# Substitutions in an antibody Fv against a DUF3224 protein

The target was a DUF3224 domain-containing protein from Pseudonocardiaceae.

Target sequence: MSTNTYTMTSWDEHVVAGTDTGPRYAHAHATFTYQGVIEGTASVDYLLYYDEATGHGGQRAPGYGRIEGSVAGRSGTFVIRHDVAYSDDGISDRFTVVPGSGTGELTGLSGSGTAASASETVPYTFDYHLPERRAESANTRTRTADTP

Starting heavy and light chains, each numbered sequentially: VH: EVQLQESGPSLVKPSQTLSLTCSVTGDSVKNNFQSWIRKFPGNKLEYMGYILSESYIFYHPSLKSRISITRDTSKNQHYLQLSSVTTEDTATYYCANLDLDYWGEGTLVTVSA VL: DIVLTQSPATLSVTPGDSVSLSCRASQSVDILLHWYQQKSHESPRLLIKYISERESGIPSRFSGSGSGTDFTLSINSVETEDFGMYFCQQSLRSSLTFGGGTKLEIK

Computed backbone of the complex, before any changes:
Amino acid sequence: MSTNTYTMTSWDEHVVAGTDTGPRYAHAHATFTYQGVIEGTASVDYLLYYDEATGHGGQRAPGYGRIEGSVAGRSGTFVIRHDVAYSDDGISDRFTVVPGSGTGELTGLSGSGTAASASETVPYTFDYHLPERRAESANTRTRTADTP
Amino acid sequence: EVQLQESGPSLVKPSQTLSLTCSVTGDSVKNNFQSWIRKFPGNKLEYMGYILSESYIFYHPSLKSRISITRDTSKNQHYLQLSSVTTEDTATYYCANLDLDYWGEGTLVTVSA
Amino acid sequence: DIVLTQSPATLSVTPGDSVSLSCRASQSVDILLHWYQQKSHESPRLLIKYISERESGIPSRFSGSGSGTDFTLSINSVETEDFGMYFCQQSLRSSLTFGGGTKLEIK
């Protein structure tokens, strides 16, 4: 009985343009661990816009993250495009698998999801499609199993 | 495993600033996201705020004018300051991680003339 | 703020009784509802996360249920070490809130 979650493990942010107290762009490099249907680790890079010295005043930030691990037990890597709002009300994330980004057993992976929480651990939804792989089509059948 | 311990004065006079330190052991505070919670007499718990980074700090709106949460990653310490205290700020103060599954032991702070 | 209302305020029971503690949210908190225990002179201890998921090391006599705005913590066959305060908590908003608590005490 486990919930689909990702947990932020680091957040490293610096101003790219502007001042610390005024309008500015910032780059954040964040790392996450994933549990549930997605298992593994990710690094994500966001570009954030602040219109005042108000933390993340609700502006949505684009990000790209690379996940290394598995989806439903199938191993590989893939890239997620994030559309995230960080505000005094917490985190709201809409994300999509970048088409063609899957490797290994994740070749052809597509999908999207959402997440919202005010904690370092964030539950997520993930609706995905994986093409049938050759190993699953050719699973355990042998000639001896069919001919006693 | 992370361990958290609050420290600071147990008695503060009205109108002064309450200052507490949360000492973190077991991991670097750069990767630890910390929050502060207090428990009033009568068992009411109040979430005060958190810090993710020097650029990303949340303060509960009712405290925003008088609260400061900071950290020093070189010392593995997080700090709470609450200015202009009154007797209504008497509480046990806890630090915890952002998920609230690791808590310090708590420190009772009494605000009294 | 999202208000969490717990009832009853106090439950007086004998060890071996089974009990249910109620938490009602002023608006939906999705699955972001958690339960804590706090015994005298201790820090709060996470029991149940995400409505029904027991934290590691929590006895199976504790269970959580509910959805949306109405949530229940159940203790099947109360043991003497279970007496203390119980709080629900929501993590949907950064202004996290706790319920007012239910005191579980010996009859």
């Amino acid at each position: 009985m486990s919930t689909n979650t990702y947990t932020m493990t680091s957040w490293d942010e610096h101003v790219v343009a502007g001042t610390d107290t005024g309008p500015r762009y910032a780059h954040a490099h964040a790392t996450f661990t994933y549990q549930g249907v997605i298992e593994g680790t990710a690094s994500v890079d966001y570009l954030l816009y602040y219109d005042e010295a108000t933390g993340h005043g609700g502006q949505r930030a684009p990000g790209y993250g690379r996940i290394e691990g598995s989806v439903a037990g199938r191993s590989g890597t893939f890239v997620i495009r994030h559309d995230v709002a960080y505000s005094d009300d917490g985190i709201s994330d809409r994300f999509t698998v970048v088409p063609g980004s899957g490797t290994g057993e994740l070749t052809g992976l597509s999908g999207s999801g959402t997440a919202a929480s005010a904690s370092e651990t964030v539950p997520y939804t993930f609706d995905y499609h994986l093409p049938e792989r050759r190993a699953e089509s050719a699973n355990t059948r042998t000639r001896t199993a069919d001919t006693p | 495993e992370v361990q958290l311990q609050e420290s600071g004065p147990s008695l503060v006079k009205p109108s002064q600033t309450l200052s507490l330190t949360c000492s973190v052991t077991g991991d670097s505070v750069k990767n630890n996201f910390q929050s502060w919670i207090r428990k009033f007499p009568g068992n009411k718990l109040e979430y005060m705020g958190y810090i993710l980074s020097e650029s990303y700090i949340f303060y509960h709106p009712s405290l925003k004018s008088r609260i400061s949460i900071t950290r020093d990653t070189s010392k593995n310490q997080h700090y709470l300051q609450l200015s202009s205290v009154t007797t209504e700020d008497t509480a046990t103060y806890y630090c915890a991680n952002l998920d609230l599954d690791y808590w310090g032991e708590g420190t009772l702070v009494t605000v009294s003339a | 703020d999202i208000v969490l209302t717990q009832s009853p305020a106090t439950l007086s029971v004998t060890p071996g009784d089974s009990v249910s503690l109620s938490c009602r949210a002023s608006q939906s908190v999705d699955i972001l509802l958690h339960w804590y225990q706090q015994k005298s002179h201790e820090s709060p201890r996470l029991l149940i996360k995400y409505i029904s998921e027991r934290e590691s090391g929590i006895p199976s006599r504790f269970s959580g249920s509910g959805s949306g705005t109405d949530f229940t913590l159940s203790i099947n066959s109360v043991e003497t070490e279970d007496f203390g305060m119980y709080f629900c908590q929501q993590s949907l908003r950064s202004s996290l809130t706790f319920g007012g608590g239910t005191k579980l005490e010996i009859k």

All structures and binding outcomes described here came from computational prediction, and none was measured.

## 1. Light Tyr50 and Leu96

This mutant had glutamine in place of light Tyr50 and valine in place of light Leu96. The tyrosine had rested against target Thr3, Thr5 and Pro123, while the leucine had grazed target Ala118. With these substitutions, predicted binding came out far weaker than for the starting design. No reliable pose emerged. Loss of the aromatic surface was a plausible cause, though the two changes were not separated.

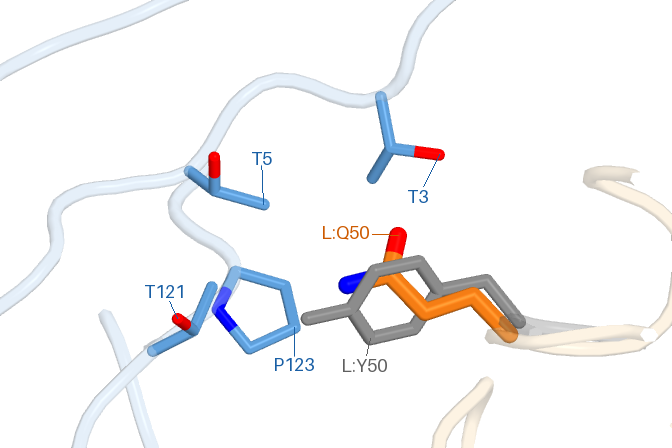
Glutamine (orange) in place of light Tyr50 (gray), overlaid on the earlier pose, with target Thr3, Thr5, Thr121 and Pro123 (blue). The close-ups each come from a single predicted structure, whose polar contacts are dashed; some don't hold up in repeat predictions, and the text doesn't count them.

## 2. Heavy Phe58

Histidine was put in place of heavy Phe58, which had lightly touched target Asp88. The binder with this histidine was predicted to underperform the starting design by a wide margin. It could not be placed on the target with confidence. The position may have needed a nonpolar ring, but that faint contact did not explain so large a loss.

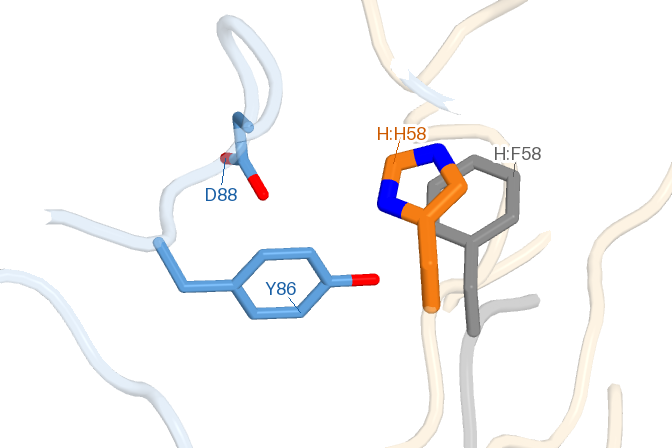
Histidine in place of heavy Phe58, with target Tyr86 and Asp88.

## 3. Heavy Asp99 and light Ser52

Lysine in place of heavy Asp99 was paired with leucine in place of light Ser52. The aspartate had hydrogen-bonded to target Glu120 and Thr121, including their backbone, whereas the serine had no lasting contact. For predicted binding, the pair was highly detrimental. The complex was left uncertain. Although lysine removed a negative charge near target Glu120, it probably could not replace aspartate as a hydrogen-bond acceptor.

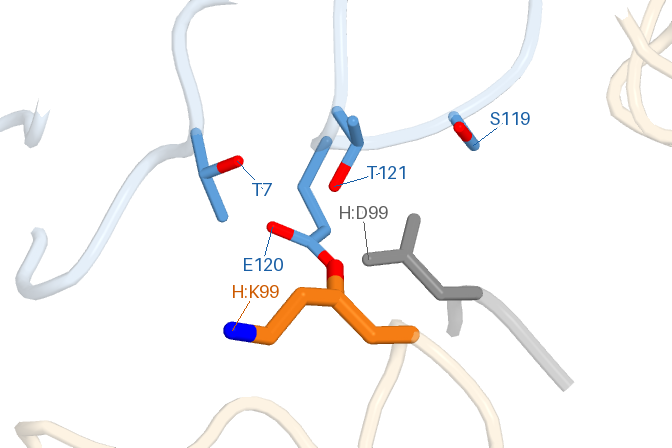
Lysine in place of heavy Asp99, with target Ser119, Glu120 and Thr121.

## 4. Heavy Ser55 and Asp99

The heavy chain received proline in place of Ser55, which had brushed target Glu13, Tyr50 and Gly55, and arginine in place of Asp99, the partner of target Glu120 and Thr121. Set against the starting design, the mutant was far inferior in modelled binding. No dependable pose was found. The aspartate's hydrogen bonds again seemed worth more than a complementary charge, although proline might also have distorted CDR-H2.

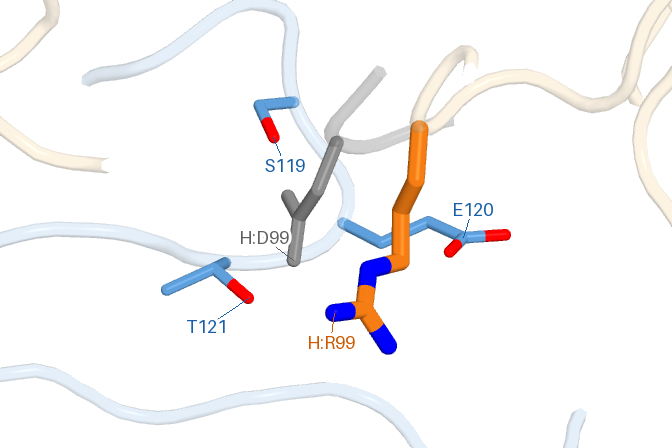
Arginine in place of heavy Asp99, with target Ser119, Glu120 and Thr121.

## 5. Heavy Asn32

Histidine went in place of heavy Asn32, a CDR-H1 residue without a persistent target contact. With histidine, computed binding came out stronger than for the starting design, making this the best design so far. The histidine also lacked a steady contact, so its effect was probably indirect. Heavy Asn97 gained a hydrogen bond to target Glu120 and heavy Tyr56 reached target Leu48, while light Tyr50 lost its packing against target Thr3.

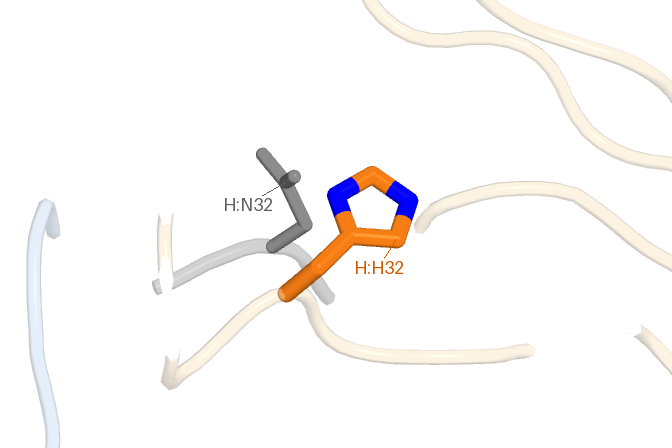
Histidine in place of heavy Asn32, with no target residue near enough to show.

## 6. Heavy Tyr56 and Leu98

This mutant carried isoleucine in place of heavy Tyr56 and tyrosine in place of heavy Leu98. The original tyrosine had contacted target Leu48 and His56; the leucine had lain against target Ser119 and Glu120, its backbone bonding to the latter. The binder with both changes was predicted to fall far short of the best design so far. Its placement was unresolved. Either change in shape could have spoiled the fit.

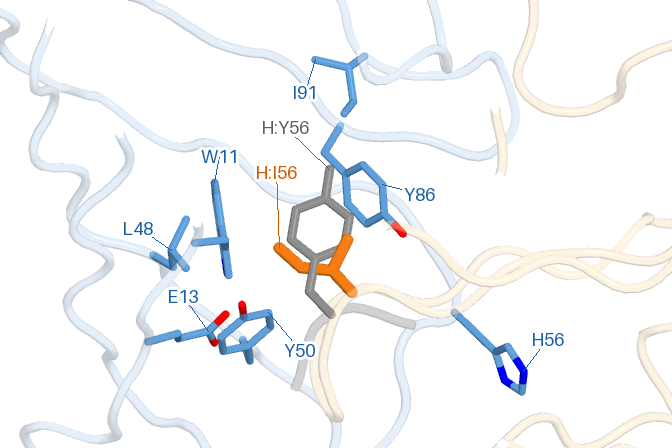
Isoleucine in place of heavy Tyr56, with target Leu48, Tyr50, His56 and Tyr86.

## 7. Heavy Asn97 and light Leu92

Threonine in place of heavy Asn97 accompanied phenylalanine in place of light Leu92. The asparagine had hydrogen-bonded to target Glu120, and the leucine had skimmed target Asp89. For modelled binding, the combination was strongly detrimental. No trustworthy structure resulted. Threonine may have been too short to reach the glutamate, or phenylalanine too bulky for its site.

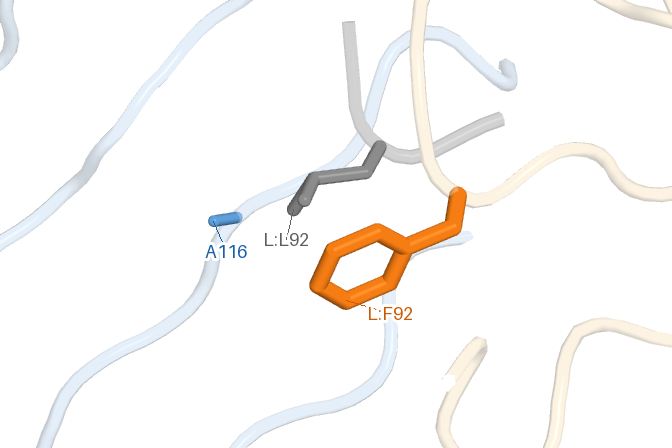
Phenylalanine in place of light Leu92, with target Ala116.

## 8. Heavy Phe33 and light Ser94

The substitutions were methionine in place of heavy Phe33 and asparagine in place of light Ser94. The phenylalanine had packed against target Met8, Ser10, Trp11 and Glu120; the serine had only grazed target Asp88, Asp89, Gly90 and Ala118. Compared with the best design so far, the mutant was superior in predicted binding, and both substitutions were kept.

Heavy Met33 lay against target Glu120 and bonded to it through its own backbone. Light Asn94 hydrogen-bonded to the backbone of target Ser87 and Asp88 and made a backbone-to-backbone bond with target Asp89. Its longer amide plausibly reached groups that serine could not, but neither change could be credited alone.

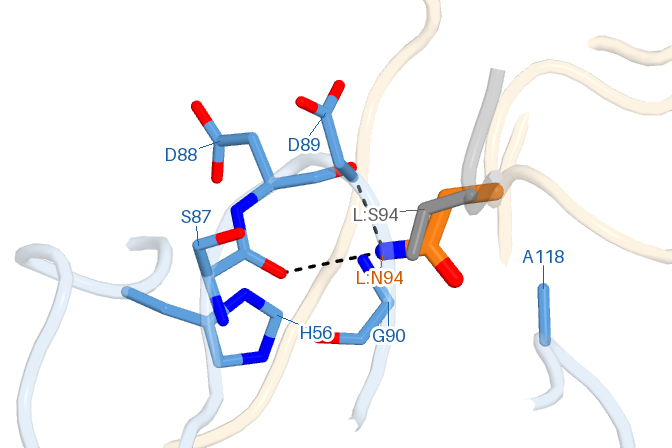
Asparagine in place of light Ser94, with target Ser87, Asp88, Asp89 and Gly90.

## 9. Heavy His32

Leucine was tried in place of heavy His32, which by then made marginal contact with target Glu120. With leucine, predicted binding came out much weaker than for the best design so far. The leucine found no steady partner, and heavy Tyr56 lost its packing on target Tyr50. A polar residue may have suited the nearby carboxylate better, though the contacts explained little of the drop.

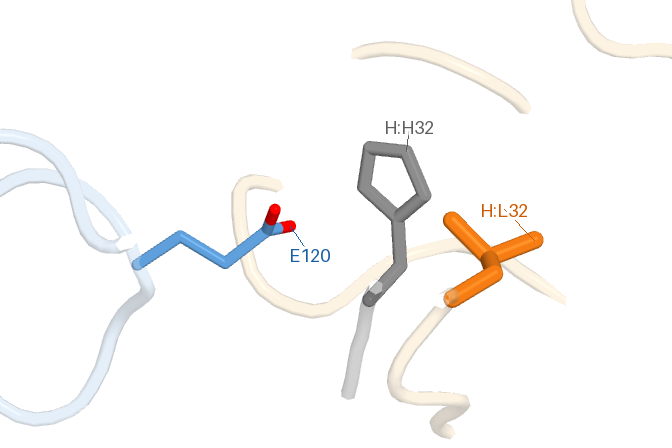
Leucine in place of heavy His32, with target Glu120.

## 10. Heavy Leu52 and Asp99

The heavy chain took tryptophan in place of Leu52, which had contacted target Met8 and Trp11, and leucine in place of Asp99, which had bonded to target Glu120 and Thr121. This binder was computed to underperform the best design so far severely.

The tryptophan packed against target Met8, Ile91 and Glu120, but the new leucine merely brushed target Ser119. Heavy Ser53 also lost target Glu13, and heavy Phe58 lost target Asp88. Both the missing hydrogen bonds and displacement of CDR-H2 by the large ring could have contributed.

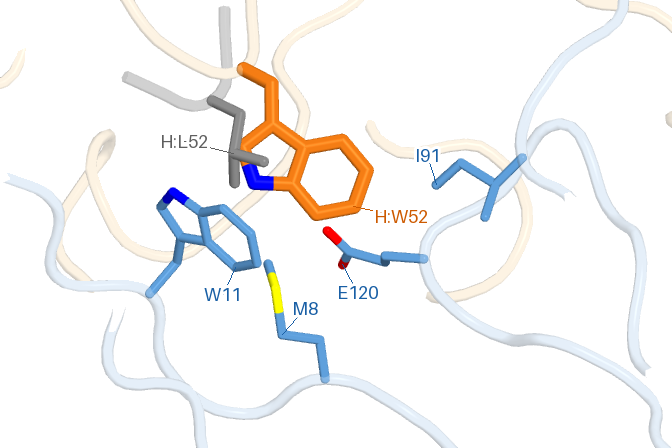
Tryptophan in place of heavy Leu52, with target Met8, Trp11, Ile91 and Glu120.

## 11. Heavy Ser53 and Asp99

Leucine in place of heavy Ser53 came with valine in place of heavy Asp99. The serine had hydrogen-bonded to target Glu13, and the aspartate to target Glu120 and Thr121. For expected binding, these substitutions were very harmful. No convincing pose formed, perhaps because two polar anchors had become side chains unable to hydrogen-bond.

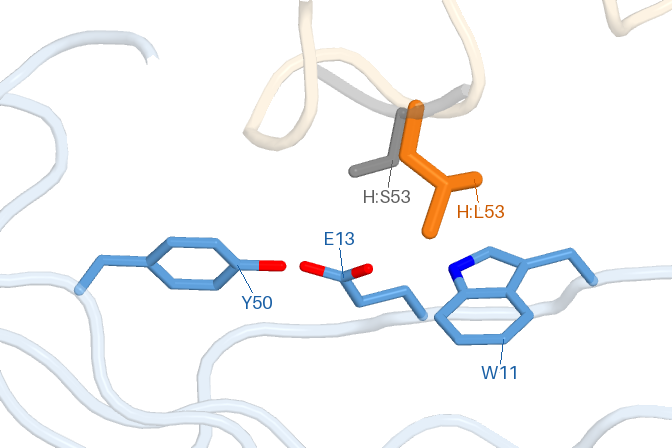
Leucine in place of heavy Ser53, overlaid on the earlier pose, with target Trp11, Glu13 and Tyr50.

## 12. Heavy Leu98

Tyrosine in place of heavy Leu98 was now tested alone. The leucine had packed along target Ala118, Ser119 and Glu120. Set against the best design so far, this mutant proved far inferior in computed binding.

The tyrosine bonded to the backbone of target Ala118, and heavy Asn31 and His32 gained bonds to target Trp11 and Thr9, respectively. However, the tyrosine did not contact target Glu120, and heavy Asp99 lost its packing there and its bond to the backbone of target Thr121. The larger ring probably shifted CDR-H3, at a cost the new bonds did not repay.

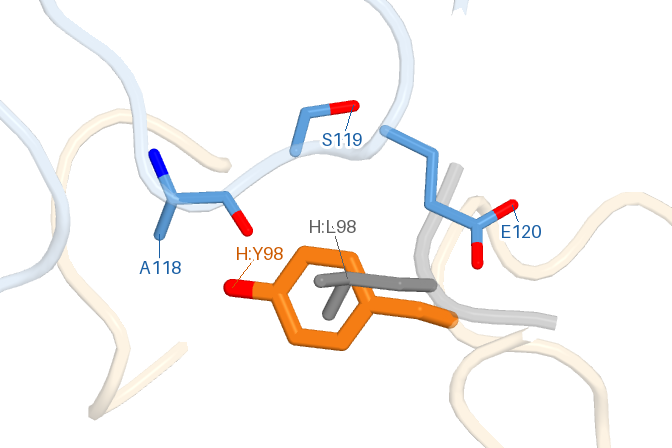
Tyrosine in place of heavy Leu98, with target Ala118, Ser119 and Glu120.

## 13. Heavy Ser53 and Phe58

This mutant had tyrosine in place of heavy Ser53, which had bonded to target Glu13, and valine in place of heavy Phe58, which had leaned on target Asp88. With the pair, modelled binding came out weaker than for the best design so far.

The tyrosine contacted target Trp11 and bonded to the backbone of target Glu13, while the valine had no stable contact. Heavy Ser55 traded its bond to target Arg24 for bonds to target Glu13 and Tyr50, and heavy Tyr56 lost target Leu48 and Tyr50. The lost packing may have outweighed the polar gains.

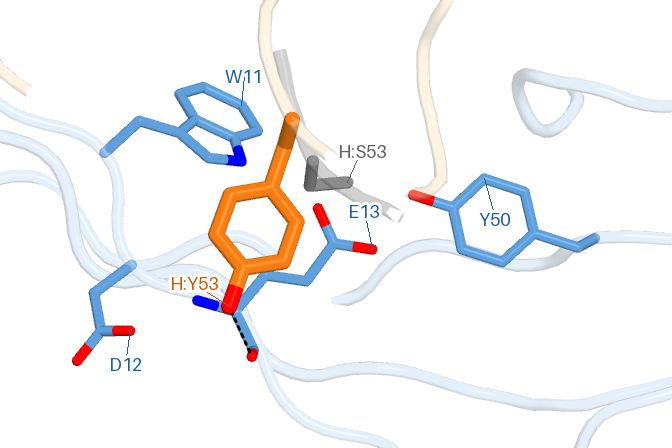
Tyrosine in place of heavy Ser53, with target Trp11, Asp12, Glu13 and Tyr50.

## 14. Heavy Ile57 and light Leu96

Proline went in place of heavy Ile57, whose backbone had bonded to that of target Gly55, and alanine in place of light Leu96, which had just reached target Ala118. The resulting binder was predicted to trail the best design so far by a large margin.

The proline engaged target His56 instead, and the alanine had no steady contact. Light Arg93 gained a salt bridge to target Asp89, but heavy Ser53 and light Tyr50 lost packing on target Glu13 and Thr121, respectively. Proline, rigid and lacking a backbone NH, may have reshaped CDR-H2, while alanine may have left a cavity.

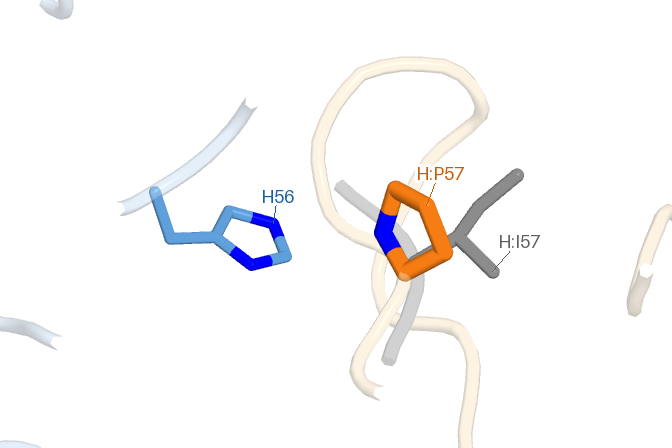
Proline in place of heavy Ile57, with target His56.

## 15. Heavy Tyr56 and light Leu32

Phenylalanine in place of heavy Tyr56 was combined with asparagine in place of light Leu32. The tyrosine had sat against target Leu48, Tyr50, His56 and Tyr86, and the leucine against target Ser117 and Pro123. For predicted binding, the pair was beneficial relative to the best design so far, and both were kept.

The phenylalanine packed among target Leu48, Tyr50, Tyr86 and Ile91, and the asparagine hydrogen-bonded to target Ser117. Light Tyr50 gained a bond to the backbone of target Thr121, and light Leu92 reached target Ala116. Dropping the hydroxyl plausibly suited that largely nonpolar patch, and the amide suited the serine, but their contributions were not separated.

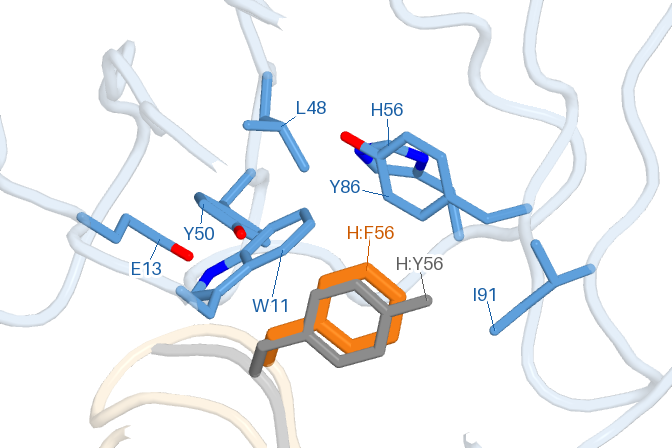
Phenylalanine in place of heavy Tyr56, with target Leu48, Tyr50, Tyr86 and Ile91.

## The resulting design and the target's preferences

Mutant 15 was the best overall, with a confidently modelled interface and predicted binding far better than at the start. It carried heavy His32, Met33 and Phe56, and light Asn32 and Asn94.

Final sequences: VH: EVQLQESGPSLVKPSQTLSLTCSVTGDSVKNHMQSWIRKFPGNKLEYMGYILSESFIFYHPSLKSRISITRDTSKNQHYLQLSSVTTEDTATYYCANLDLDYWGEGTLVTVSA VL: DIVLTQSPATLSVTPGDSVSLSCRASQSVDINLHWYQQKSHESPRLLIKYISERESGIPSRFSGSGSGTDFTLSINSVETEDFGMYFCQQSLRNSLTFGGGTKLEIK

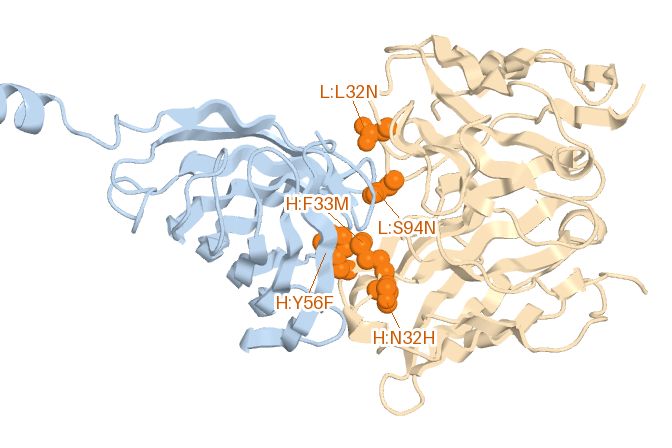
The final complex, with the target pale blue, the binder pale orange and the side chains that differ from the start as orange spheres.

The predictions favored a hydrogen-bond network around target Glu120 and Thr121, supplied by heavy His32, Asn97, Asp99 and the backbone of Met33, with aliphatic heavy Leu98 packed alongside. They favored aromatic rings at heavy 56, against target Leu48, Tyr50, Tyr86 and Ile91; at heavy 58, beside target Asp88; and at light 50, over target Pro123. Small polar residues completed the preferred interface: heavy Ser53 for target Glu13, light Asn32 for target Ser117, and light Asn94 for the target backbone from Ser87 to Asp89.

Single substitutions argued against leucine at heavy 32, histidine at heavy 58 and tyrosine at heavy 98. Prolines in CDR-H2, larger residues at heavy 52 and 53, and positive or nonpolar replacements for heavy Asp99 were also disfavored, though only ever tested in pairs. Overall, the predictions favored keeping that aspartate's hydrogen bonds, even beside a like charge on the target.